The target is thioredoxin from Alphaproteobacteria, with the sequence: MKEVTDATFKSEVLNSGKPVLVKFGAEWCGPCRMLAPILEEVLAAESANFGIVSVDVDNCPKISAEYGIQSLPTMILFKGGENVAQFMGMMQKEDVISRVKEVI

The starting binder is a nanobody, numbered sequentially along its chain: EVQLVESGGGLVQAGGSLRLSCAASGSISFSGLSRWYRQAPGKQRELVASIDSDGITKYVDSVKGRFTISRDNAENTLYLQMNSLKPEDTAVYYCWDADPGYLANFYWGQGTQVTVSS

Co-folded model of the target and the binder:
């Protein structure tokens, strides 16, 4: 799962040709570590339909502030450069897939 | 609204001391990971000090031996004792806290100005 930064967010997320699910996390966030392998499984299953990238809120204060991130993990789905859905907290693989596919 | 509110900033001469306080409202407890950051004019915000749930502290090299982070759980307050202040310590200082738990919330304070004159 690719990590994006304040410098690469526009090109990797906002200008992507397909929907992108952005996971906001941090190294000190235990639930974020548990979500990571789940999202790798989702990406392996759904890479043709949407991408998944990560943002570390400690390394990306500008993007985290812009989207009002105050709790982790938080996932934001972008489609055509627009924030179209948000999901907070732990989710299972099947729930992530179904929730994303309802919107894309 | 859940807020962190810093106090104790101001103008001080080089070599002086200040003690910053950060009071929490709402459900914030300072029992997990707490940090102080600072941002000097025209510079990026930088981590100054941290204290984790085990009470282990870390500091940026430029403040080691001069600054001390601490907390008082009974008063629900985070502190930064700043001794031997230098003009390069001039910045807006921000309190930061991440609560432990299933959904890890984190909060920024609004900042307090520290100005160290020569």
């Amino acid at each position: 799962m690719k990590e994006v930064t304040d410098a690469t967010f526009k090109s990797e997320v906002l200008n992507s040709g397909k929907p992108v699910l952005v996971k906001f996390g941090a190294e000190w966030c235990g639930p974020c570590r548990m979500l990571a392998p789940i999202l790798e499984e989702v990406l392996a299953a759904e890479s043709a339909n949407f991408g998944i990238v990560s943002v570390d809120v400690d390394n990306c204060p500008k993007i985290s502030a812009e989207y009002g991130i105050q709790s982790l993990p938080t996932m934001i789905l972008f489609k055509g450069g627009e924030n179209v859905a948000q999901f907070m907290g732990m989710m299972q693989k099947e729930d992530v897939i179904s929730r994303v596919k309802e919107v894309i | 609204e859940v807020q962190l509110v810093e106090s104790g900033g101001g103008l001080v001469q080089a070599g002086g001391s200040l003690r910053l306080s950060c009071a929490a409202s709402g459900s914030i407890s300072f029992s997990g990971l707490s940090r102080w950051y600072r941002q000097a004019p025209g510079k990026q915000r930088e981590l100054v000090a941290s204290i984790d749930s085990d009470g282990i502290t870390k500091y940026v090299d430029s403040v080691k031996g001069r600054f001390t982070i601490s907390r008082d759980n009974a008063e629900n307050t985070l502190y930064l004792q700043m001794n031997s202040l230098k003009p390069e310590d001039t910045a807006v200082y921000y309190c930061w806290d991440a609560d432990p738990g299933y959904l890890a919330n984190f909060y920024w304070g609004q900042g307090t100005q520290v100005t160290v004159s020569s």

All structures and binding effects described here are computed, not measured.

## Design 1: positions 35, 104 and 105

With arginine 35 to valine, alanine 104 to methionine and asparagine 105 to threonine, the binder is predicted to bind far more loosely than the starting design. Originally, Arg35 in its CDR1 loop forms a salt bridge with the target's Asp58. In CDR3, Ala104 rests against the target's Trp28 and Cys29 and shares a backbone hydrogen bond with Leu72, while Asn105 only grazes the target. Valine cannot form a salt bridge, but the variant has no reliable pose, and no single edit can be blamed.

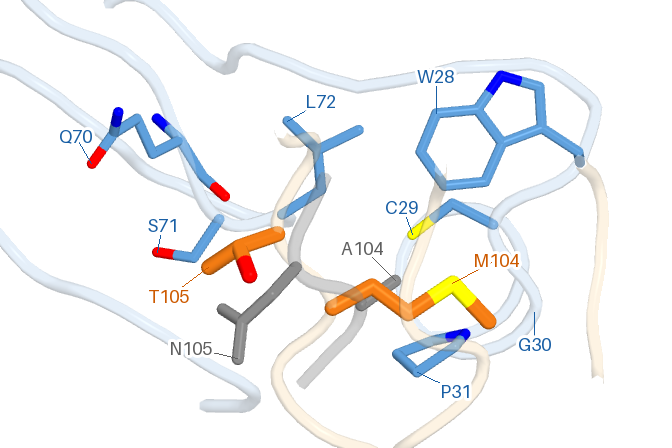
Alanine 104 to methionine and asparagine 105 to threonine are overlaid on the earlier pose, with old side chains gray, new ones orange, and target residues including Trp28, Cys29 and Leu72 blue. Only one of the repeated predictions is pictured each time, with dashes for its possible hydrogen bonds; the text follows the consensus of the predictions, so the two can differ.

## Design 2: position 106

The binder bearing phenylalanine 106 to methionine is predicted to outperform the starting design and becomes the running best. Both CDR3 side chains lie against the target's Trp28, Ile69, Gln70 and Leu72, and the backbone hydrogen bond to Gln70 persists. The binder's Ala104 loses touch with the target's Cys29. The contacts do not explain the gain, though flexible methionine may fit this largely nonpolar patch better than a rigid ring.

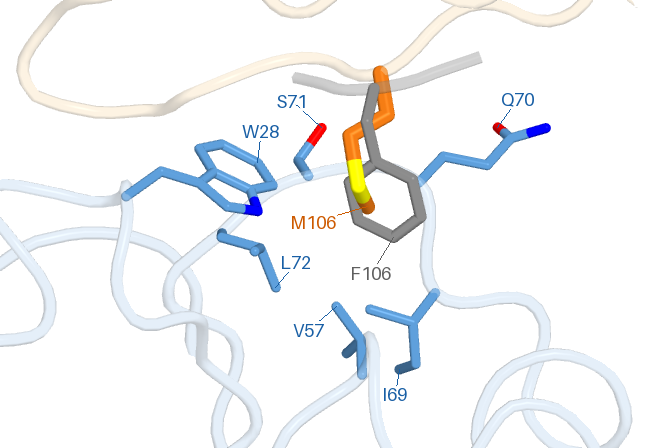
Phenylalanine 106 to methionine, with the target's Trp28, Ile69, Gln70 and Leu72.

## Design 3: positions 29, 30 and 106

Against the running best, the variant with serine 29 to threonine, phenylalanine 30 to leucine and methionine 106 to leucine loses on predicted affinity. The two CDR1 positions make no lasting target contact before or after. Leu106 keeps methionine's other contacts but misses the target's Ile69, and the binder's Asn105 loses a hydrogen bond it had been making to the target's Ser71. These losses may matter, although the CDR1 edits could also act indirectly.

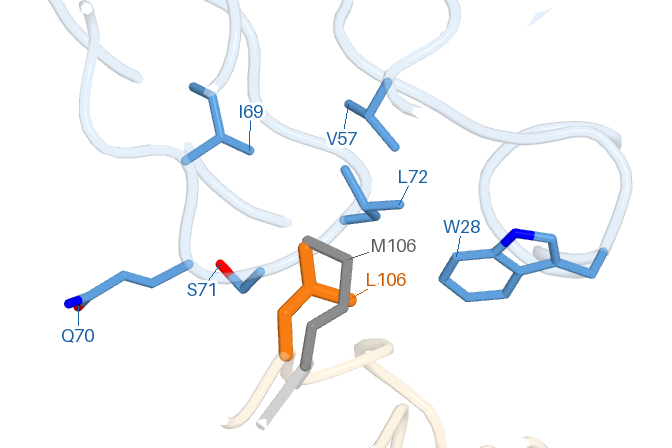
Methionine 106 to leucine, with the target's Trp28, Ile69, Gln70 and Leu72.

## Design 4: position 35

With arginine 35 to isoleucine, the binder is predicted to hold the target far more loosely. Uncharged isoleucine cannot replace the salt bridge to the target's Asp58, and no dependable pose emerges. Because this edit stands alone, it suggests that the charge pair anchors the complex.

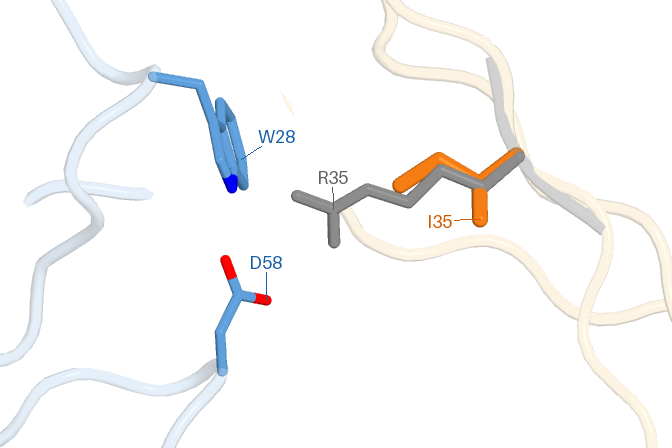
Arginine 35 to isoleucine, overlaid on the earlier pose beside the target's Trp28 and Asp58.

## Design 5: positions 35, 101 and 104

The binder bearing arginine 35 to leucine, glycine 101 to leucine and alanine 104 to valine is predicted to underperform the running best by a wide margin. Beforehand, Gly101 in CDR3 just brushes the target's Pro31, and Ala104 touches its Trp28. The variant cannot be placed with confidence. Losing the salt bridge could account for that, so we learn little about the other edits.

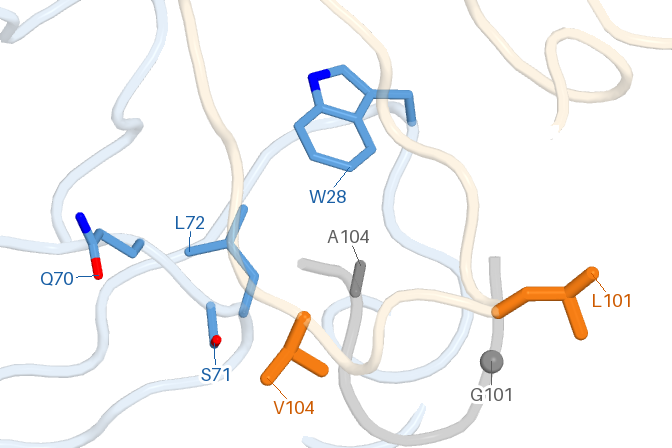
Alanine 104 to valine and glycine 101 to leucine, overlaid on the earlier pose near the target's Trp28 and Leu72.

## Design 6: position 105

The asparagine 105 to glutamine variant roughly ties the running best on predicted affinity and is not kept. The longer amide trades a hydrogen bond to the target's Ser71 for one to the backbone of its Gln70, apparently an even exchange.

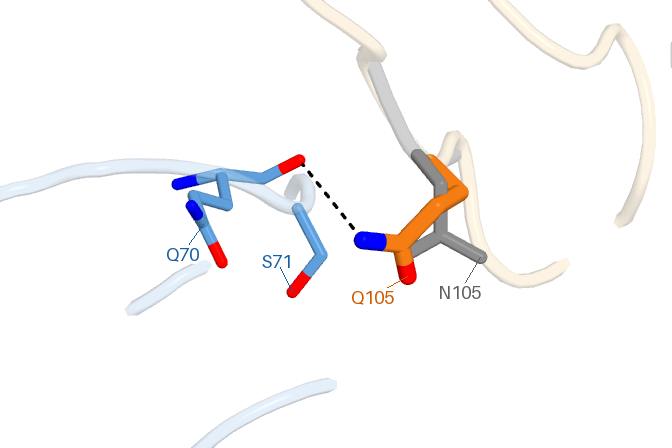
Asparagine 105 to glutamine, with the target's Gln70 and Ser71.

## Design 7: positions 35, 102 and 104

With arginine 35 to phenylalanine, tyrosine 102 to phenylalanine and alanine 104 to lysine, predicted binding is far looser. In the running best, Tyr102 in CDR3 leans on the target's Met90, but the variant gives no trustworthy pose for comparison. Lysine brings a charge to a nonpolar contact, which could hurt, though the missing salt bridge to the target's Asp58 is already a plausible cause.

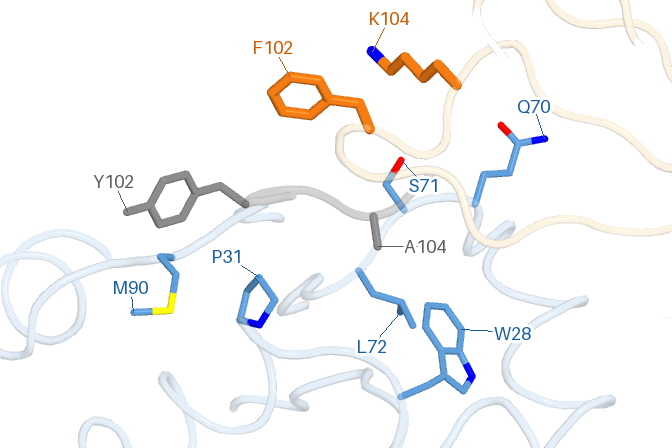
Alanine 104 to lysine and tyrosine 102 to phenylalanine, overlaid on the earlier pose near the target's Trp28, Leu72 and Met90.

## Design 8: positions 33, 102 and 103

The binder bearing leucine 33 to glycine, tyrosine 102 to isoleucine and leucine 103 to aspartate is predicted to fall far short of the running best. Before the edits, Leu33 in CDR1 covers the target's Trp28, Tyr102 meets its Met90, and Leu103 in CDR3 lies against its Ser71, Leu72 and Met88. No convincing pose remains, even with the binder's Arg35 intact. Glycine removes a packing side chain and aspartate puts charge on a mostly greasy surface, but the edits' effects cannot be separated.

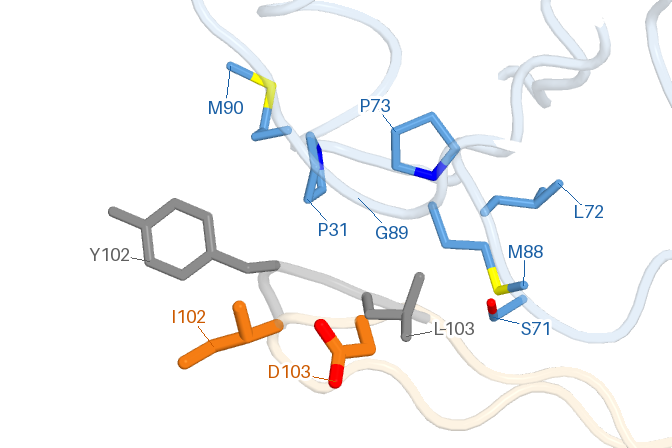
Leucine 103 to aspartate and tyrosine 102 to isoleucine, with the target's Ser71, Leu72, Met88 and Met90.

## Design 9: position 98

The alanine 98 to valine variant wins on predicted affinity and becomes the running best, with Met106 retained. Both side chains at this CDR3 position touch the target's Trp28, and valine may offer the ring more nonpolar surface. The loop also appears to shift: the binder's Leu103 gains contact with the target's Gly89, while its Tyr102 leaves the target's Met90.

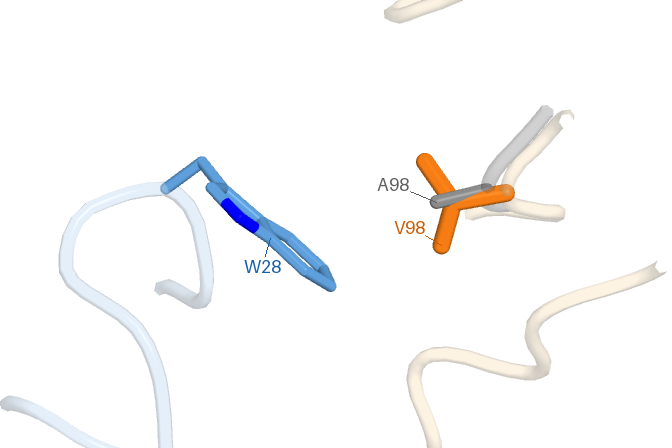
Alanine 98 to valine, with the target's Trp28.

## Design 10: positions 104, 105 and 106

With alanine 104 to valine, asparagine 105 to arginine and methionine 106 to leucine, the binder is predicted to bind much like the running best, which stays in place. Val104 keeps the backbone bond to the target's Leu72 and adds packing against its Cys29 and Pro31. However, Arg105 gives up the hydrogen bond to the target's Ser71, Leu106 misses its Ile69, and Leu103 leaves its Gly89. Gains and losses may cancel.

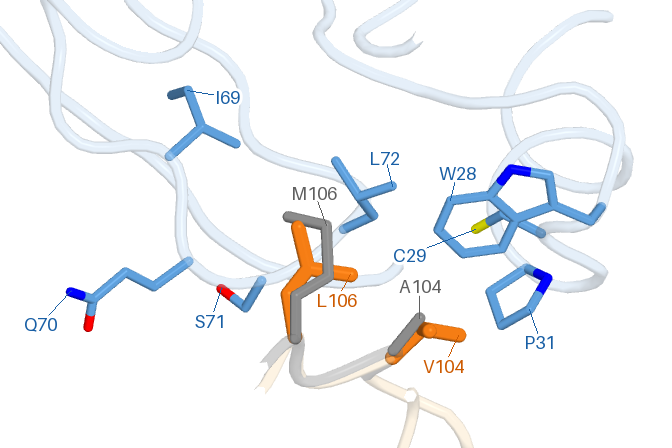
Methionine 106 to leucine and alanine 104 to valine, with the target's Trp28, Cys29, Pro31 and Ile69.

## Design 11: positions 55, 105 and 106

The binder bearing glycine 55 to aspartate, asparagine 105 to arginine and methionine 106 to leucine is predicted to underperform the running best. Position 55, in CDR2, has no persistent target contact either way. Arg105 again forfeits the bond to the target's Ser71, and Leu106 loses both its Ile69 and Leu72. The comparison with design 10 hints that Val104 was compensating, although Asp55 could carry its own cost.

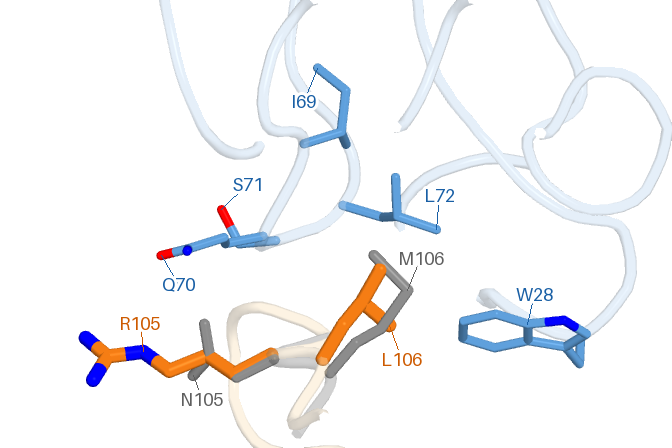
Methionine 106 to leucine and asparagine 105 to arginine, with the target's Ile69, Gln70, Ser71 and Leu72.

## Design 12: position 105

Against the running best, the asparagine 105 to leucine variant loses on predicted affinity. Leucine cannot hydrogen bond to the target's Ser71 and only skims that residue and Gln70. Since glutamine was tolerated, this position seems to prefer a polar side chain.

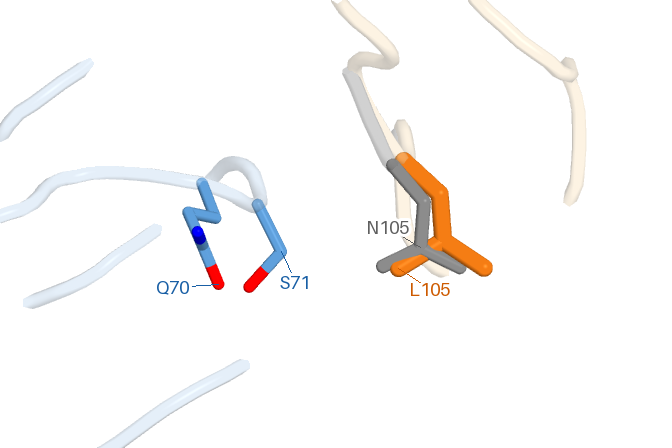
Asparagine 105 to leucine, with the target's Gln70 and Ser71.

## Design 13: positions 98, 104 and 105

With valine 98 to alanine, alanine 104 to valine and asparagine 105 to arginine, the binder is predicted to bind more tightly. It becomes the running best, carrying Val104, Arg105 and Met106, with the original Ala98 restored.

Ala98 still touches the target's Trp28. Val104 now packs against that ring as well as the target's Cys29 and Pro31, and keeps its backbone bond to Leu72. This may outweigh the binder's lost hydrogen bond from position 105 to Ser71 and its lost contact from Leu103 to Gly89. Design 10 differs only in having Val98 and Leu106, so one or both probably held it back. Neither Val104 nor Arg105 is tested alone, so the credit belongs to the combination.

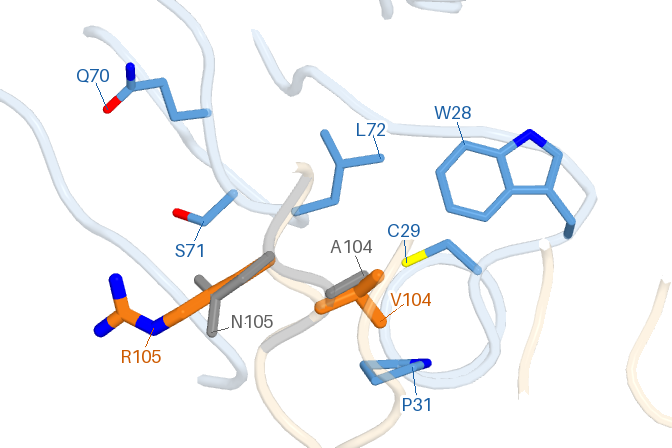
Alanine 104 to valine and asparagine 105 to arginine, with the target's Trp28, Cys29, Pro31 and Ser71.

## Design 14: position 106

The binder bearing methionine 106 to tyrosine is predicted to underperform the running best. Tyrosine reaches the target's Val57 and hydrogen bonds to the backbone of its Ile69, but gives up methionine's packing on Ile69 and Ser71. The binder's Leu103 also picks up the target's Leu72. New contacts do not guarantee a gain: as with phenylalanine, a rigid ring may fit less well here.

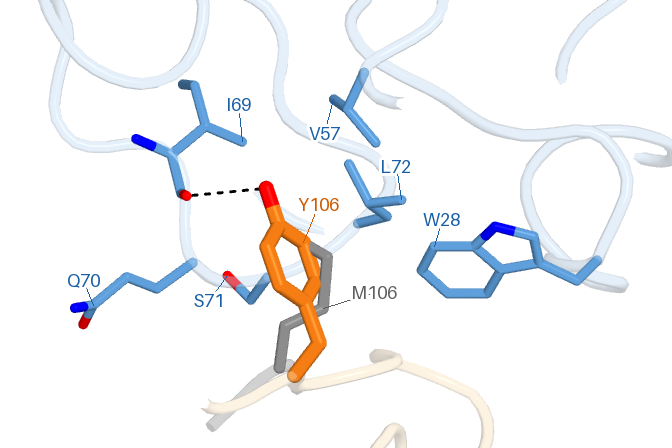
Methionine 106 to tyrosine, with the target's Trp28, Val57, Ile69 and Ser71.

## Design 15: position 33

The leucine 33 to phenylalanine variant loses to the running best on predicted affinity. Both side chains rest on the target's Trp28, so the contacts leave the decline unexplained. The larger ring may crowd the other binder residues gathered there.

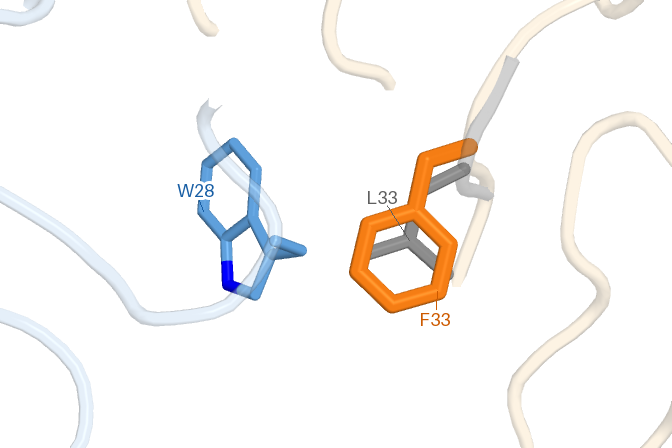
Leucine 33 to phenylalanine, with the target's Trp28.

## Design 16: position 35

With arginine 35 to leucine alone, predicted binding is far looser. The partner for the target's Asp58 is gone, and again no reliable pose is found. Even the improved CDR3 appears unable to make up for the salt bridge.

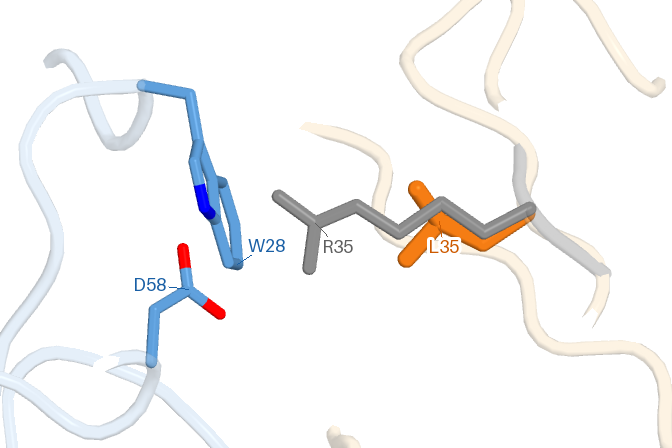
Arginine 35 to leucine, overlaid on the earlier pose beside the target's Trp28 and Asp58.

## Design 17: position 106

The binder bearing methionine 106 to histidine is predicted to do far worse than the running best. Methionine nestles among the target's Trp28, Ile69, Gln70, Ser71 and Leu72, whereas the histidine variant has no credible pose. A rigid, polar ring is probably a poor match for this mostly nonpolar site.

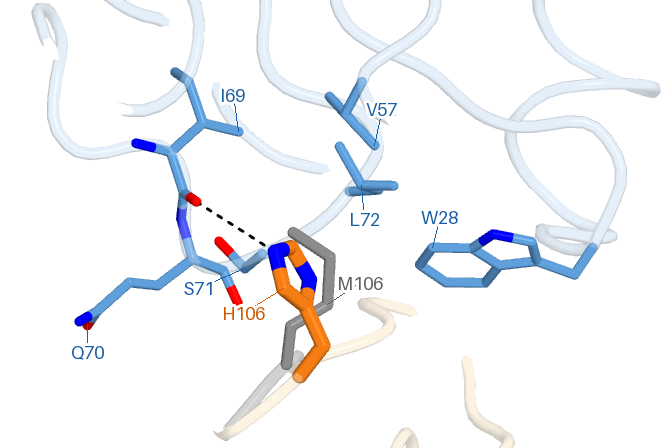
Methionine 106 to histidine, with the target's Trp28, Ile69, Gln70 and Leu72.

## Design 18: positions 31, 103 and 106

The variant with serine 31 to isoleucine, leucine 103 to isoleucine and methionine 106 to leucine roughly ties on predicted affinity and is not kept. Position 31, in CDR1, makes no sustained target contact in either form. Ile103 stays on the target's Ser71 and swaps its Met88 for Gly89, while Leu106 loses its Ile69 and Ser71. Leucine therefore seems tolerable at 106 in some combinations, though no design containing it improves on the running best.

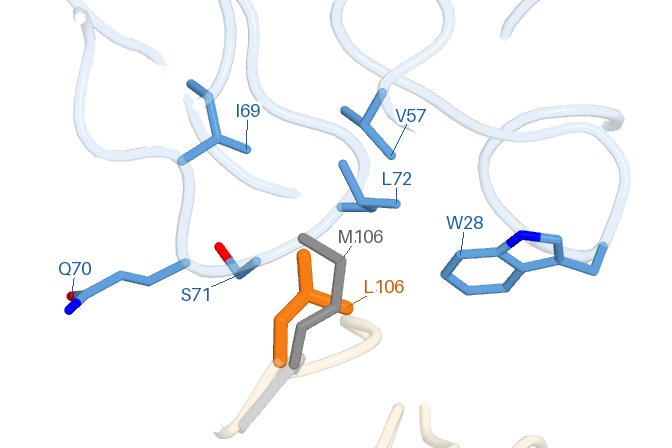
Methionine 106 to leucine, with the target's Trp28, Ile69, Ser71 and Leu72.

## What this target wants

The best design overall is design 13, predicted to bind far better than the start, with moderate confidence in its modelled interface. Its net edits are alanine 104 to valine, asparagine 105 to arginine and phenylalanine 106 to methionine.

Its sequence is: EVQLVESGGGLVQAGGSLRLSCAASGSISFSGLSRWYRQAPGKQRELVASIDSDGITKYVDSVKGRFTISRDNAENTLYLQMNSLKPEDTAVYYCWDADPGYLVRMYWGQGTQVTVSS

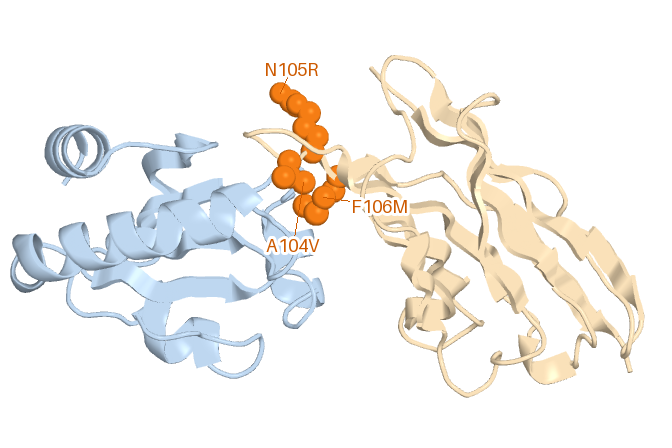
The whole final complex, with the target pale blue, the binder pale orange and side chains that differ from the start as orange spheres.

The predictions favor keeping the binder's Arg35 opposite the target's Asp58. Every replacement tried is nonpolar, and every design containing one fares far worse.

They also favor nonpolar packing around the target's Trp28, supplied by the binder's Leu33, Trp96, Ala98, Val104 and Met106. Leucine beats phenylalanine at 33. Valine helps at 98 alongside Ala104, but the best combination pairs Ala98 with Val104, which also reaches the target's Cys29 and Pro31. At 106, flexible methionine is preferred to phenylalanine, tyrosine and especially histidine.

Along CDR3, the favored designs keep backbone hydrogen bonds from position 104 to the target's Leu72 and from 106 to its Gln70. They hold a nonpolar side chain at 103 against the target's Ser71 and Met88, and a polar or charged one at 105. The predictions argue against losing the salt bridge, placing rings at 33 or 106, and putting leucine at 105.